The target is a bacterial protein of the DUF3842 family: MKIIVIDGQGGKIGSILIKQLMQEMPEAEILAIGTNSAATGNMLKAGAYAGCSGENPVVVQCKDADIIAGPIGISIANSLLGEVTPKMANAVWKSRAEKILIPCHRCRLHIPGVEDKKISELIGEAVSIIKDIVSGKKTSVFSCME

The starting design is a 72-residue minibinder: DRRLQLDENTVAVVYRDNGKLNVEALDERSGVTARATLVNGQVIFVIRGAGEAELRMRLMSQAERVVREAAS

This is the structural model for those sequences.
Amino acid sequence: MKIIVIDGQGGKIGSILIKQLMQEMPEAEILAIGTNSAATGNMLKAGAYAGCSGENPVVVQCKDADIIAGPIGISIANSLLGEVTPKMANAVWKSRAEKILIPCHRCRLHIPGVEDKKISELIGEAVSIIKDIVSGKKTSVFSCME
Amino acid sequence: DRRLQLDENTVAVVYRDNGKLNVEALDERSGVTARATLVNGQVIFVIRGAGEAELRMRLMSQAERVVREAAS
């Protein structure tokens, strides 16, 4: 099971996600891919097994990933203030991996109600979803259609 | 569970799992799915399948609209 986490800027969402994943699945080997070295470094500190940075690692590593997780911006060209290139977004979309995409509330004008504890709860639900996928639990109501 | 036909090629199911409201939308032509899980007013997406970005963005938008309508 190949799990990659992609994030940009300071790597905050990716780091919280990886920290909680390591708490719930300590045997998991998570590959962190930052759009920049600060994001990668912070995700490594959070417990990622390995880290790499930049556009080409996203393009290469998405091809055989089983799970891709991160802020929704990793799938949107020119998001994260331009750090997510069209090639990166396309690589995420073209992957056959299950994509777990977490909303980036801080990209909106209204910030009330986005707190670190609320982000941790949101990411906790993403972790639960990933655990179900890794354990082979049925995660789609259309499973008979595979 | 509540089944909906969102357009000619798109079907969705509205359901609850562990107390969380979910909508999963399927594009019947490609088999691509988008699931929207509502968590404290925000939506986590799970996308399955490989397809065009436009299709997946449309499915995500449709699933989000339905899950927010079901919550209101």
């Amino acid at each position: 099971m190949k799990i990659i986490v992609i994030d940009g800027q300071g790597g905050k969402i990716g780091s919280i996600l990886i920290k909680q994943l390591m708490q719930e699945m300590p045997e998991a080997e998570i590959l962190a891919i930052g759009t920049n070295s600060a994001a990668t470094g912070n995700m490594l500190k959070a417990g990622a097994y390995a880290g790499c940075s930049g556009e080409n690692p996203v393009v290469v590593q998405c091809k055989d990933a089983d799970i891709i997780a991160g802020p929704i911006g990793i799938s949107i060209a020119n998001s994260l203030l331009g750090e997510v290139t069209p090639k990166m977004a396309n690589a995420v979309w073209k992957s056959r991996a299950e994509k777990i995409l977490i909303p980036c509330h801080r990209c909106r004008l209204h910030i009330p109600g986005v707190e670190d504890k609320k982000i941790s709860e949101l990411i906790g639900e993403a972790v639960s979803i990933i655990k179900d996928i890794v354990s082979g639990k049925k995660t789609s109501v259309f499973s008979c259609m595979e | 569970d509540r089944r909906l036909q969102l357009d000619e090629n798109t079907v969705a199911v509205v359901y609850r799992d562990n107390g969380k409201l979910n909508v999963e939308a399927l594009d019947e032509r490609s088999g691509v799915t988008a699931r929207a899980t509502l968590v404290n007013g925000q939506v986590i997406f799970v996308i399955r399948g490989a397809g065009e970005a436009e299709l997946r963005m449309r499915l995500m938008s449709q699933a989000e609209r339905v899950v927010r309508e079901a919550a209101s």

At the center of the site, the binder's fifth strand pairs with a target strand through backbone hydrogen bonds to K99 and L101. Side chains on one face of this binder strand meet the target helix bearing L122, E125, A126 and I129. Those on the other face join the binder's helix in covering target I72 and W93. Farther across, the binder's sheet rests against target V141 and F142. The structures and binding effects described here may be plausible, but all are computed rather than measured.

Each mutant is made from and compared with the baseline, the best design up to that point.

## Mutant 1: E24W/F45L

Binder E24 hydrogen-bonds to target S140 and the V141 backbone, while F45, in the paired strand, lies against target I72. Replacing both is predicted to impair binding severely, and no reliable complex emerges. Tryptophan cannot accept hydrogen bonds as a carboxylate does, and leucine offers less surface than phenylalanine, so either mutation could be responsible.

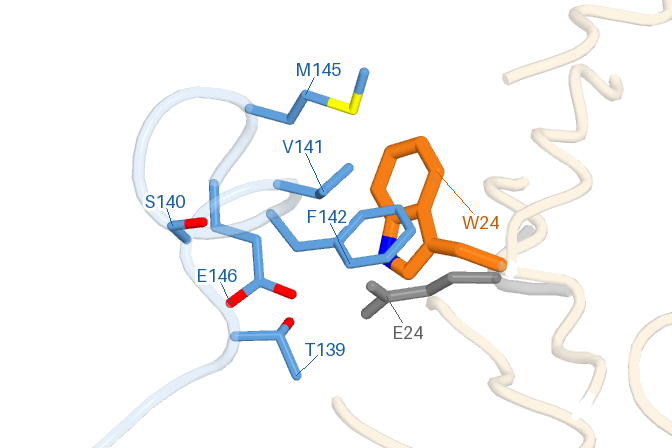
E24W beside target S140, V141 and F142, with the old side chain in gray, the new one in orange and target residues in blue. Here and below, any dashes link polar atoms that lie close in one sampled model; some don't hold up in repeat predictions, and the text doesn't count them.

## Mutant 2: K20Y/L26Q

On the binder's third strand, K20 forms a salt bridge with target E125, and L26 touches target F142. The mutant comes out far behind in the prediction, with its placement on the target uncertain. A polar glutamine beside the phenyl ring is a plausible cause, although the two mutations are not separated here.

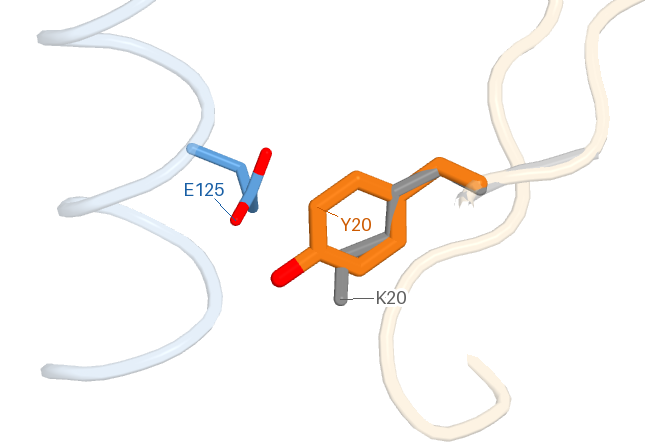
K20Y near target E125, with the mutant overlaid on the baseline pose.

## Mutant 3: V13P/Q42G/V43M/I44G

Binder V13 contacts target V141 and F142. In the paired strand, Q42 meets target P103 and L122, V43 grazes the target, and I44 sits against target L122, E125 and A126. The combination is computed to be highly unfavorable and yields no dependable pose. Proline and glycine both suit strands poorly, so the sheet probably suffers along with the side-chain packing.

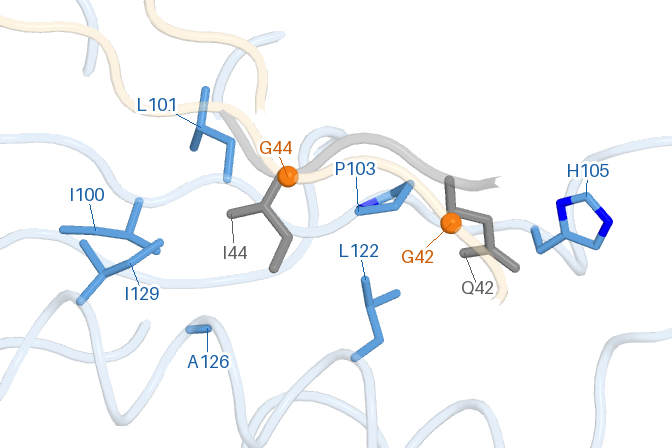
I44G and Q42G overlaid on the baseline pose, near target P103, L122 and A126.

## Mutant 4: L26F/R35Q

Binder L26 adjoins target F142, and R35 donates a hydrogen bond to the target backbone at T139. These mutations are predicted to be harmless but bring no gain, so the baseline stays. F26 keeps the F142 contact, whereas Q35 hardly reaches T139. This suggests that position 26 accepts a larger hydrophobic group and that the arginine's bond is dispensable.

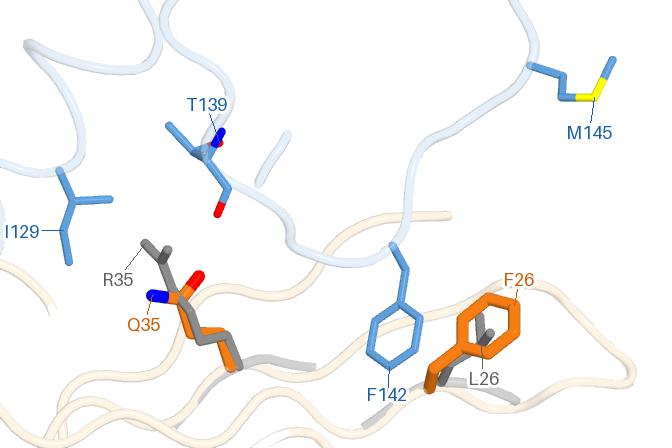
L26F and R35Q with target T139, F142 and M145.

## Mutant 5: V43L/R48K

Binder V43 only brushes target L101 and P103. R48 makes a salt bridge with target E98 and a hydrogen bond to target T139. In the prediction, this mutant comes out behind. K48 still touches E98 but makes neither bond, L43 remains peripheral, and binder M57 loses contact with target W93. The cost may lie in these losses or in leucine's weaker preference for strands, and cannot be assigned to position 48 alone.

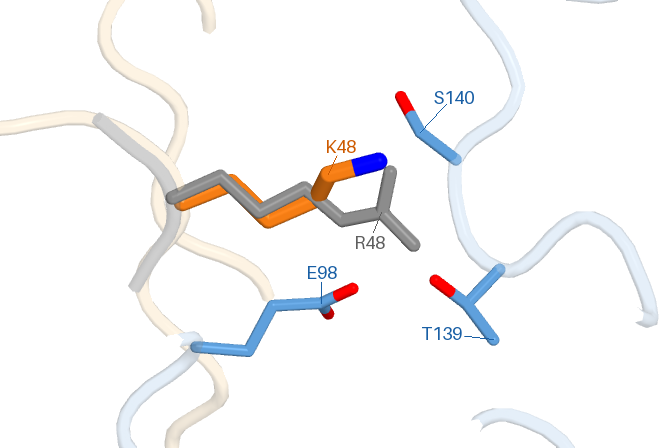
R48K beside target E98, T139 and S140.

## Mutant 6: V11I/V46W

Two binder valines grow larger: V11, against target F142, and V46, against target I129. The change is predicted to be very harmful. I11 retains its partner, while W46 hydrogen-bonds to target E98 and touches I100, I129, I133, K138 and T139. These added contacts do not explain the result, though the indole may be too bulky to fit there without strain.

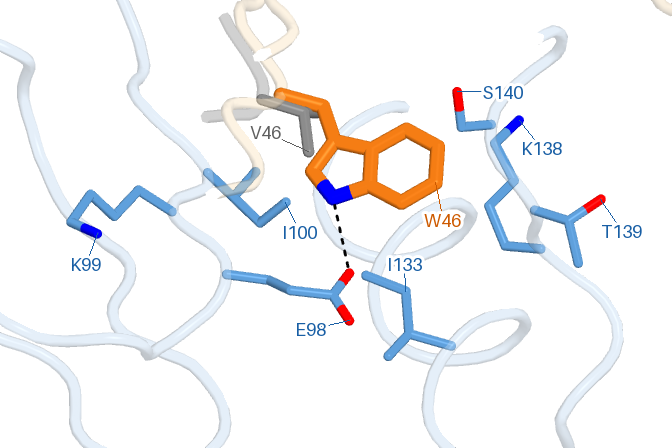
V46W among target E98, I100, I133, K138 and T139.

## Mutant 7: A25Y/L26M

Binder A25 makes only glancing contact with target F142, which L26 meets directly. Mutating the pair is computed to be unfavorable. Y25 remains marginal, M26 still meets F142, and binder R3 gains a contact with target M145. The contacts offer no clear cause.

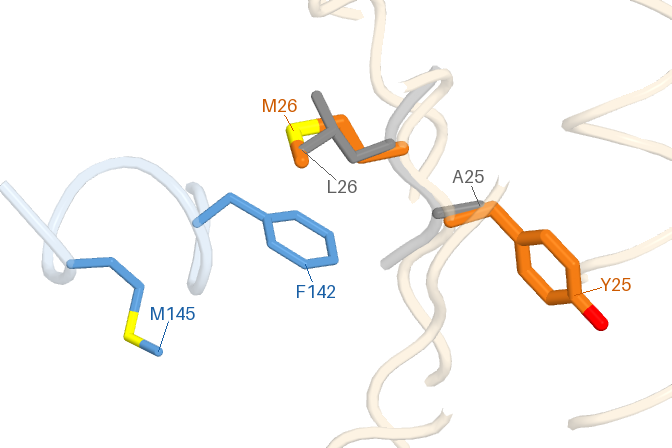
L26M and A25Y near target F142 and M145.

## Mutant 8: K20Y/E28R/I47V/G51A

Binder K20 pairs with target E125, and I47 lies against target W93 and K99. In the binder's loops, E28 has no lasting target contact and G51 skims W93. Together the mutations are predicted to improve binding, and all four enter the baseline.

Y20 rests on E125 and hydrogen-bonds to target E121, while A51 gains a backbone hydrogen bond with W93. V47 gives up some packing but stays paired with K99. Elsewhere, binder N18 bonds to E125 and binder R48 loses its salt bridge. The new hydrogen bonds may outweigh the losses, but no single mutation can be credited.

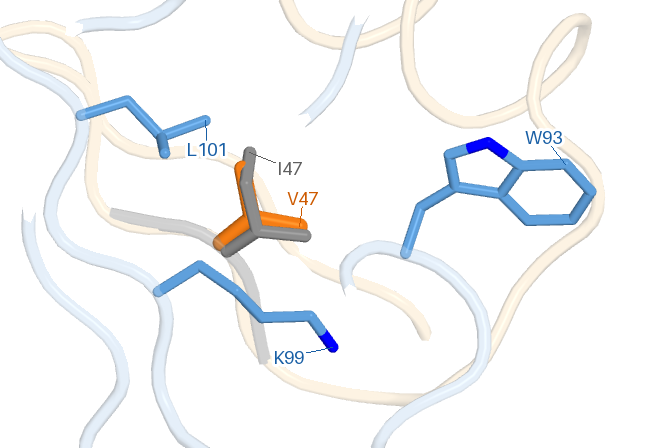
I47V beside target W93, K99 and L101.

## Mutant 9: Y15F/E24R/R35G/A51L

Binder Y15 touches target V141, E24 and R35 hydrogen-bond to the target's T139–V141 stretch, and A51 bonds to the backbone of target W93. A large loss of binding is predicted, and the complex cannot be modelled with confidence. One likely contributor is E24R, which puts a hydrogen-bond donor where the target backbone appears to need an acceptor. A glycine within a strand may add to the damage.

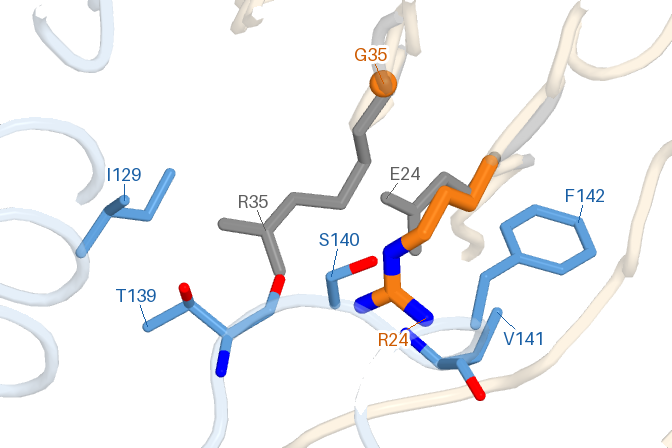
E24R and R35G overlaid on the baseline pose, near target T139, S140 and V141.

## Mutant 10: N18W/I44H

Binder N18 hydrogen-bonds to target E125, and I44 nestles against L122, E125 and A126 on the same target helix. The prediction puts this mutant far behind, with no well-defined binding mode. Histidine is probably too polar for the surface around L122 and A126, though the large tryptophan in the loop could also interfere.

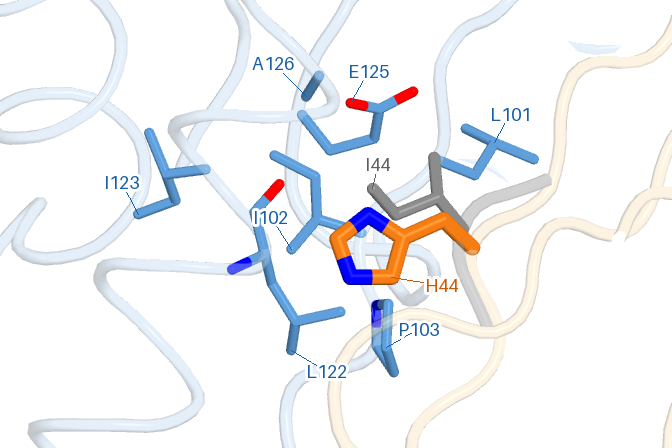
I44H overlaid on the baseline pose, facing target L122, E125 and A126.

## Mutant 11: N40S/Q42L

Binder N40 hydrogen-bonds from a loop to target E121, and Q42 leans on target L122. This pair of mutations is predicted to be helpful and is carried forward. S40 preserves the hydrogen bond, L42 keeps the L122 contact, and the salt bridge from binder R48 to target E98 returns. Leucine is plausibly a better partner for another leucine than glutamine is, although serine may share the credit.

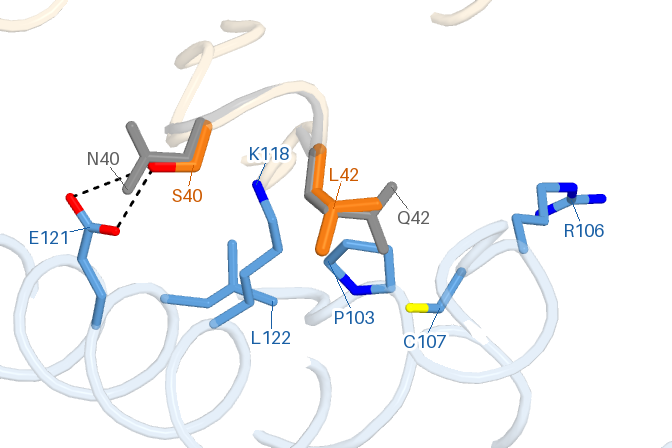
Q42L and N40S with target P103, E121 and L122.

## Mutant 12: R3P/E24M/V47F/R56F

Binder R3 lies at the fringe of target F142, and E24 bonds to target S140 and V141. In this baseline, V47 and R56 both touch target W93. The set is computed to be strongly unfavorable. F47 reaches target W93, K99 and L101, but the binder shifts: P3, M24 and F56 make no steady contact, and V11, V13 and L26 all leave F142. Losing the E24 bonds may release that patch, and proline may also distort the first strand.

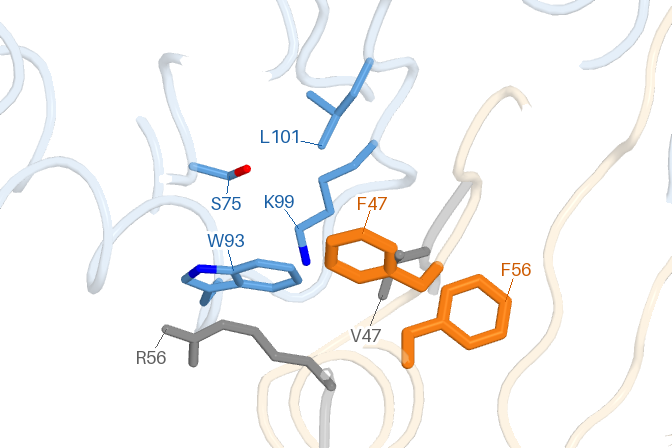
V47F and R56F near target W93, K99 and L101.

## Mutant 13: D17E/R56P

Binder D17 sits near the like-charged target D132, and R56, in the binder's helix, lies against target W93. The mutant comes out far ahead in the prediction and becomes the baseline.

E17 is still close to D132, and P56 still touches W93. Binder A53 now meets W93 too, and binder E52 forms a salt bridge with target K94, although N18 loses its bond to target E125. Proline often disrupts helices but can suit their first turn. Here it may set the helix start and the preceding loop against the target, though its effect is not isolated from that of D17E.

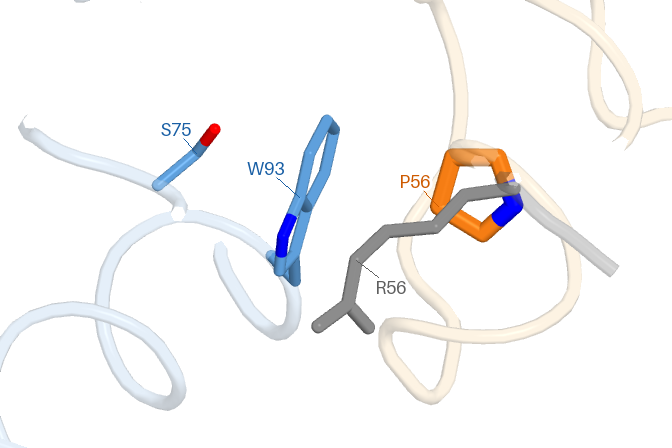
R56P beside target S75 and W93.

## Mutant 14: T37R/A50E

Binder T37 scarcely reaches target E125, while A50 contacts target K94. Predicted binding is essentially unchanged, and neither mutation is kept. R37 gains a salt bridge with E125 and touches target I129, and E50 extends to target R96. The cost of taking charged groups out of water may cancel what these contacts provide.

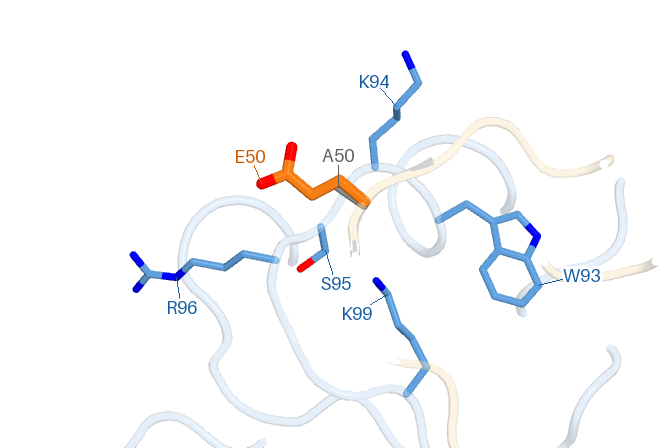
A50E near target K94 and R96.

## Mutant 15: V47I/A51S

Binder V47 touches target W93 and pairs with target K99, and A51 bonds to the W93 backbone. The mutations are computed to be neutral, leaving the baseline in place. I47 adds a side-chain contact with K99, and both backbone bonds persist. These bonds probably matter more than small differences in the side chains.

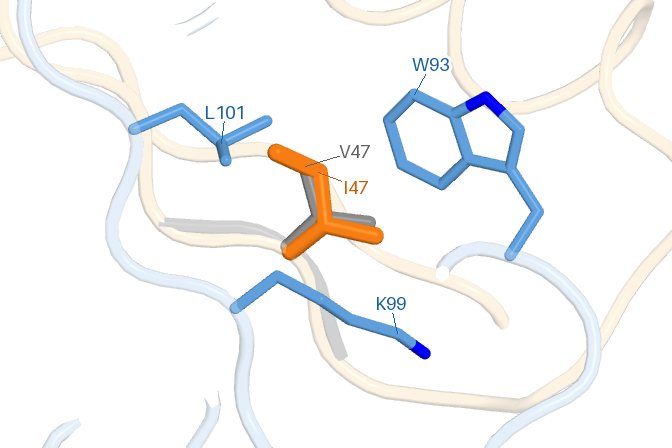
V47I with target W93, K99 and L101.

## Mutant 16: I44M/R48E

Binder I44 contacts target L122, E125 and A126. R48 now rests against target E98 and S140 without a salt bridge. The mutant comes out about level in the prediction and is not adopted. M44 keeps its partners and adds target I129, while E48 places a negative charge near E98. Either the extra packing offsets the repulsion, or charge at position 48 matters little in this setting.

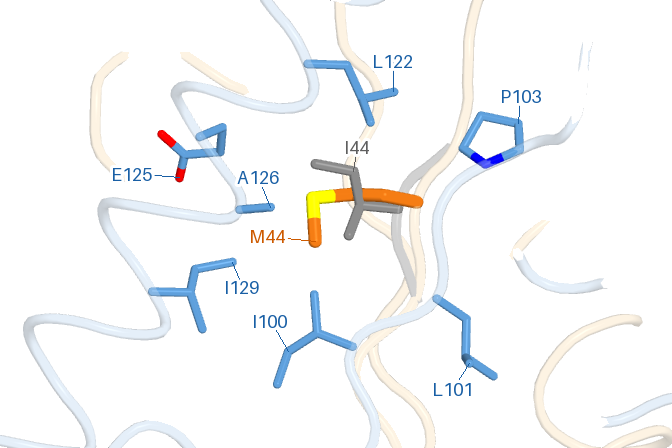
I44M against target L122, E125, A126 and I129.

## The final design

The best design is mutant 13, which carries D17E/K20Y/E28R/N40S/Q42L/I47V/G51A/R56P and is predicted to bind far better than the starting design: DRRLQLDENTVAVVYRENGYLNVEALDRRSGVTARATLVSGLVIFVVRGAAEAELPMRLMSQAERVVREAAS

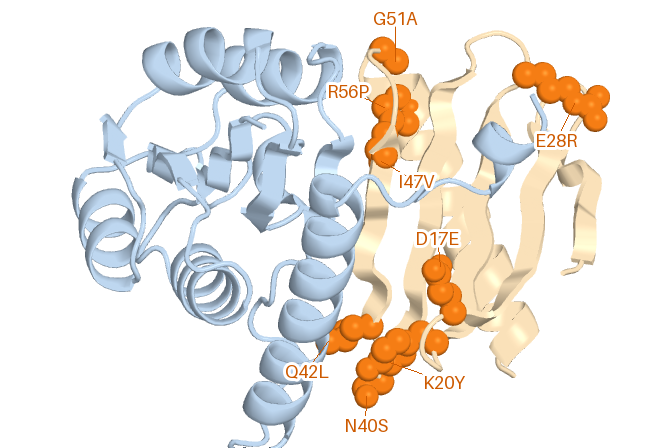
The final complex, with the target in pale blue, the binder in pale orange and side chains that differ from the start as orange spheres.

The predictions favor an intact binder strand whose positions 45 and 47 pair with target L101 and K99. Along it, they favor hydrophobic side chains of fitting size: leucine at 42, isoleucine or methionine at 44, phenylalanine at 45, valine at 46, and valine or isoleucine at 47. Target V141 and F142 appear best served by nonpolar residues at binder positions 11, 13 and 26, with glutamate at 24 supplying hydrogen bonds.

Around this core, the favored design bonds to target E121 through Y20 and S40. It also holds A51, E52, A53 and P56 against target W93 and K94. Because the mutations come in groups, each individual preference remains an inference.

The predictions argue against proline or glycine within the sheet, polar residues at 26 or 44, tryptophan at 46, and replacement of E24. Extra contacts or salt bridges alone do not ensure better predicted binding.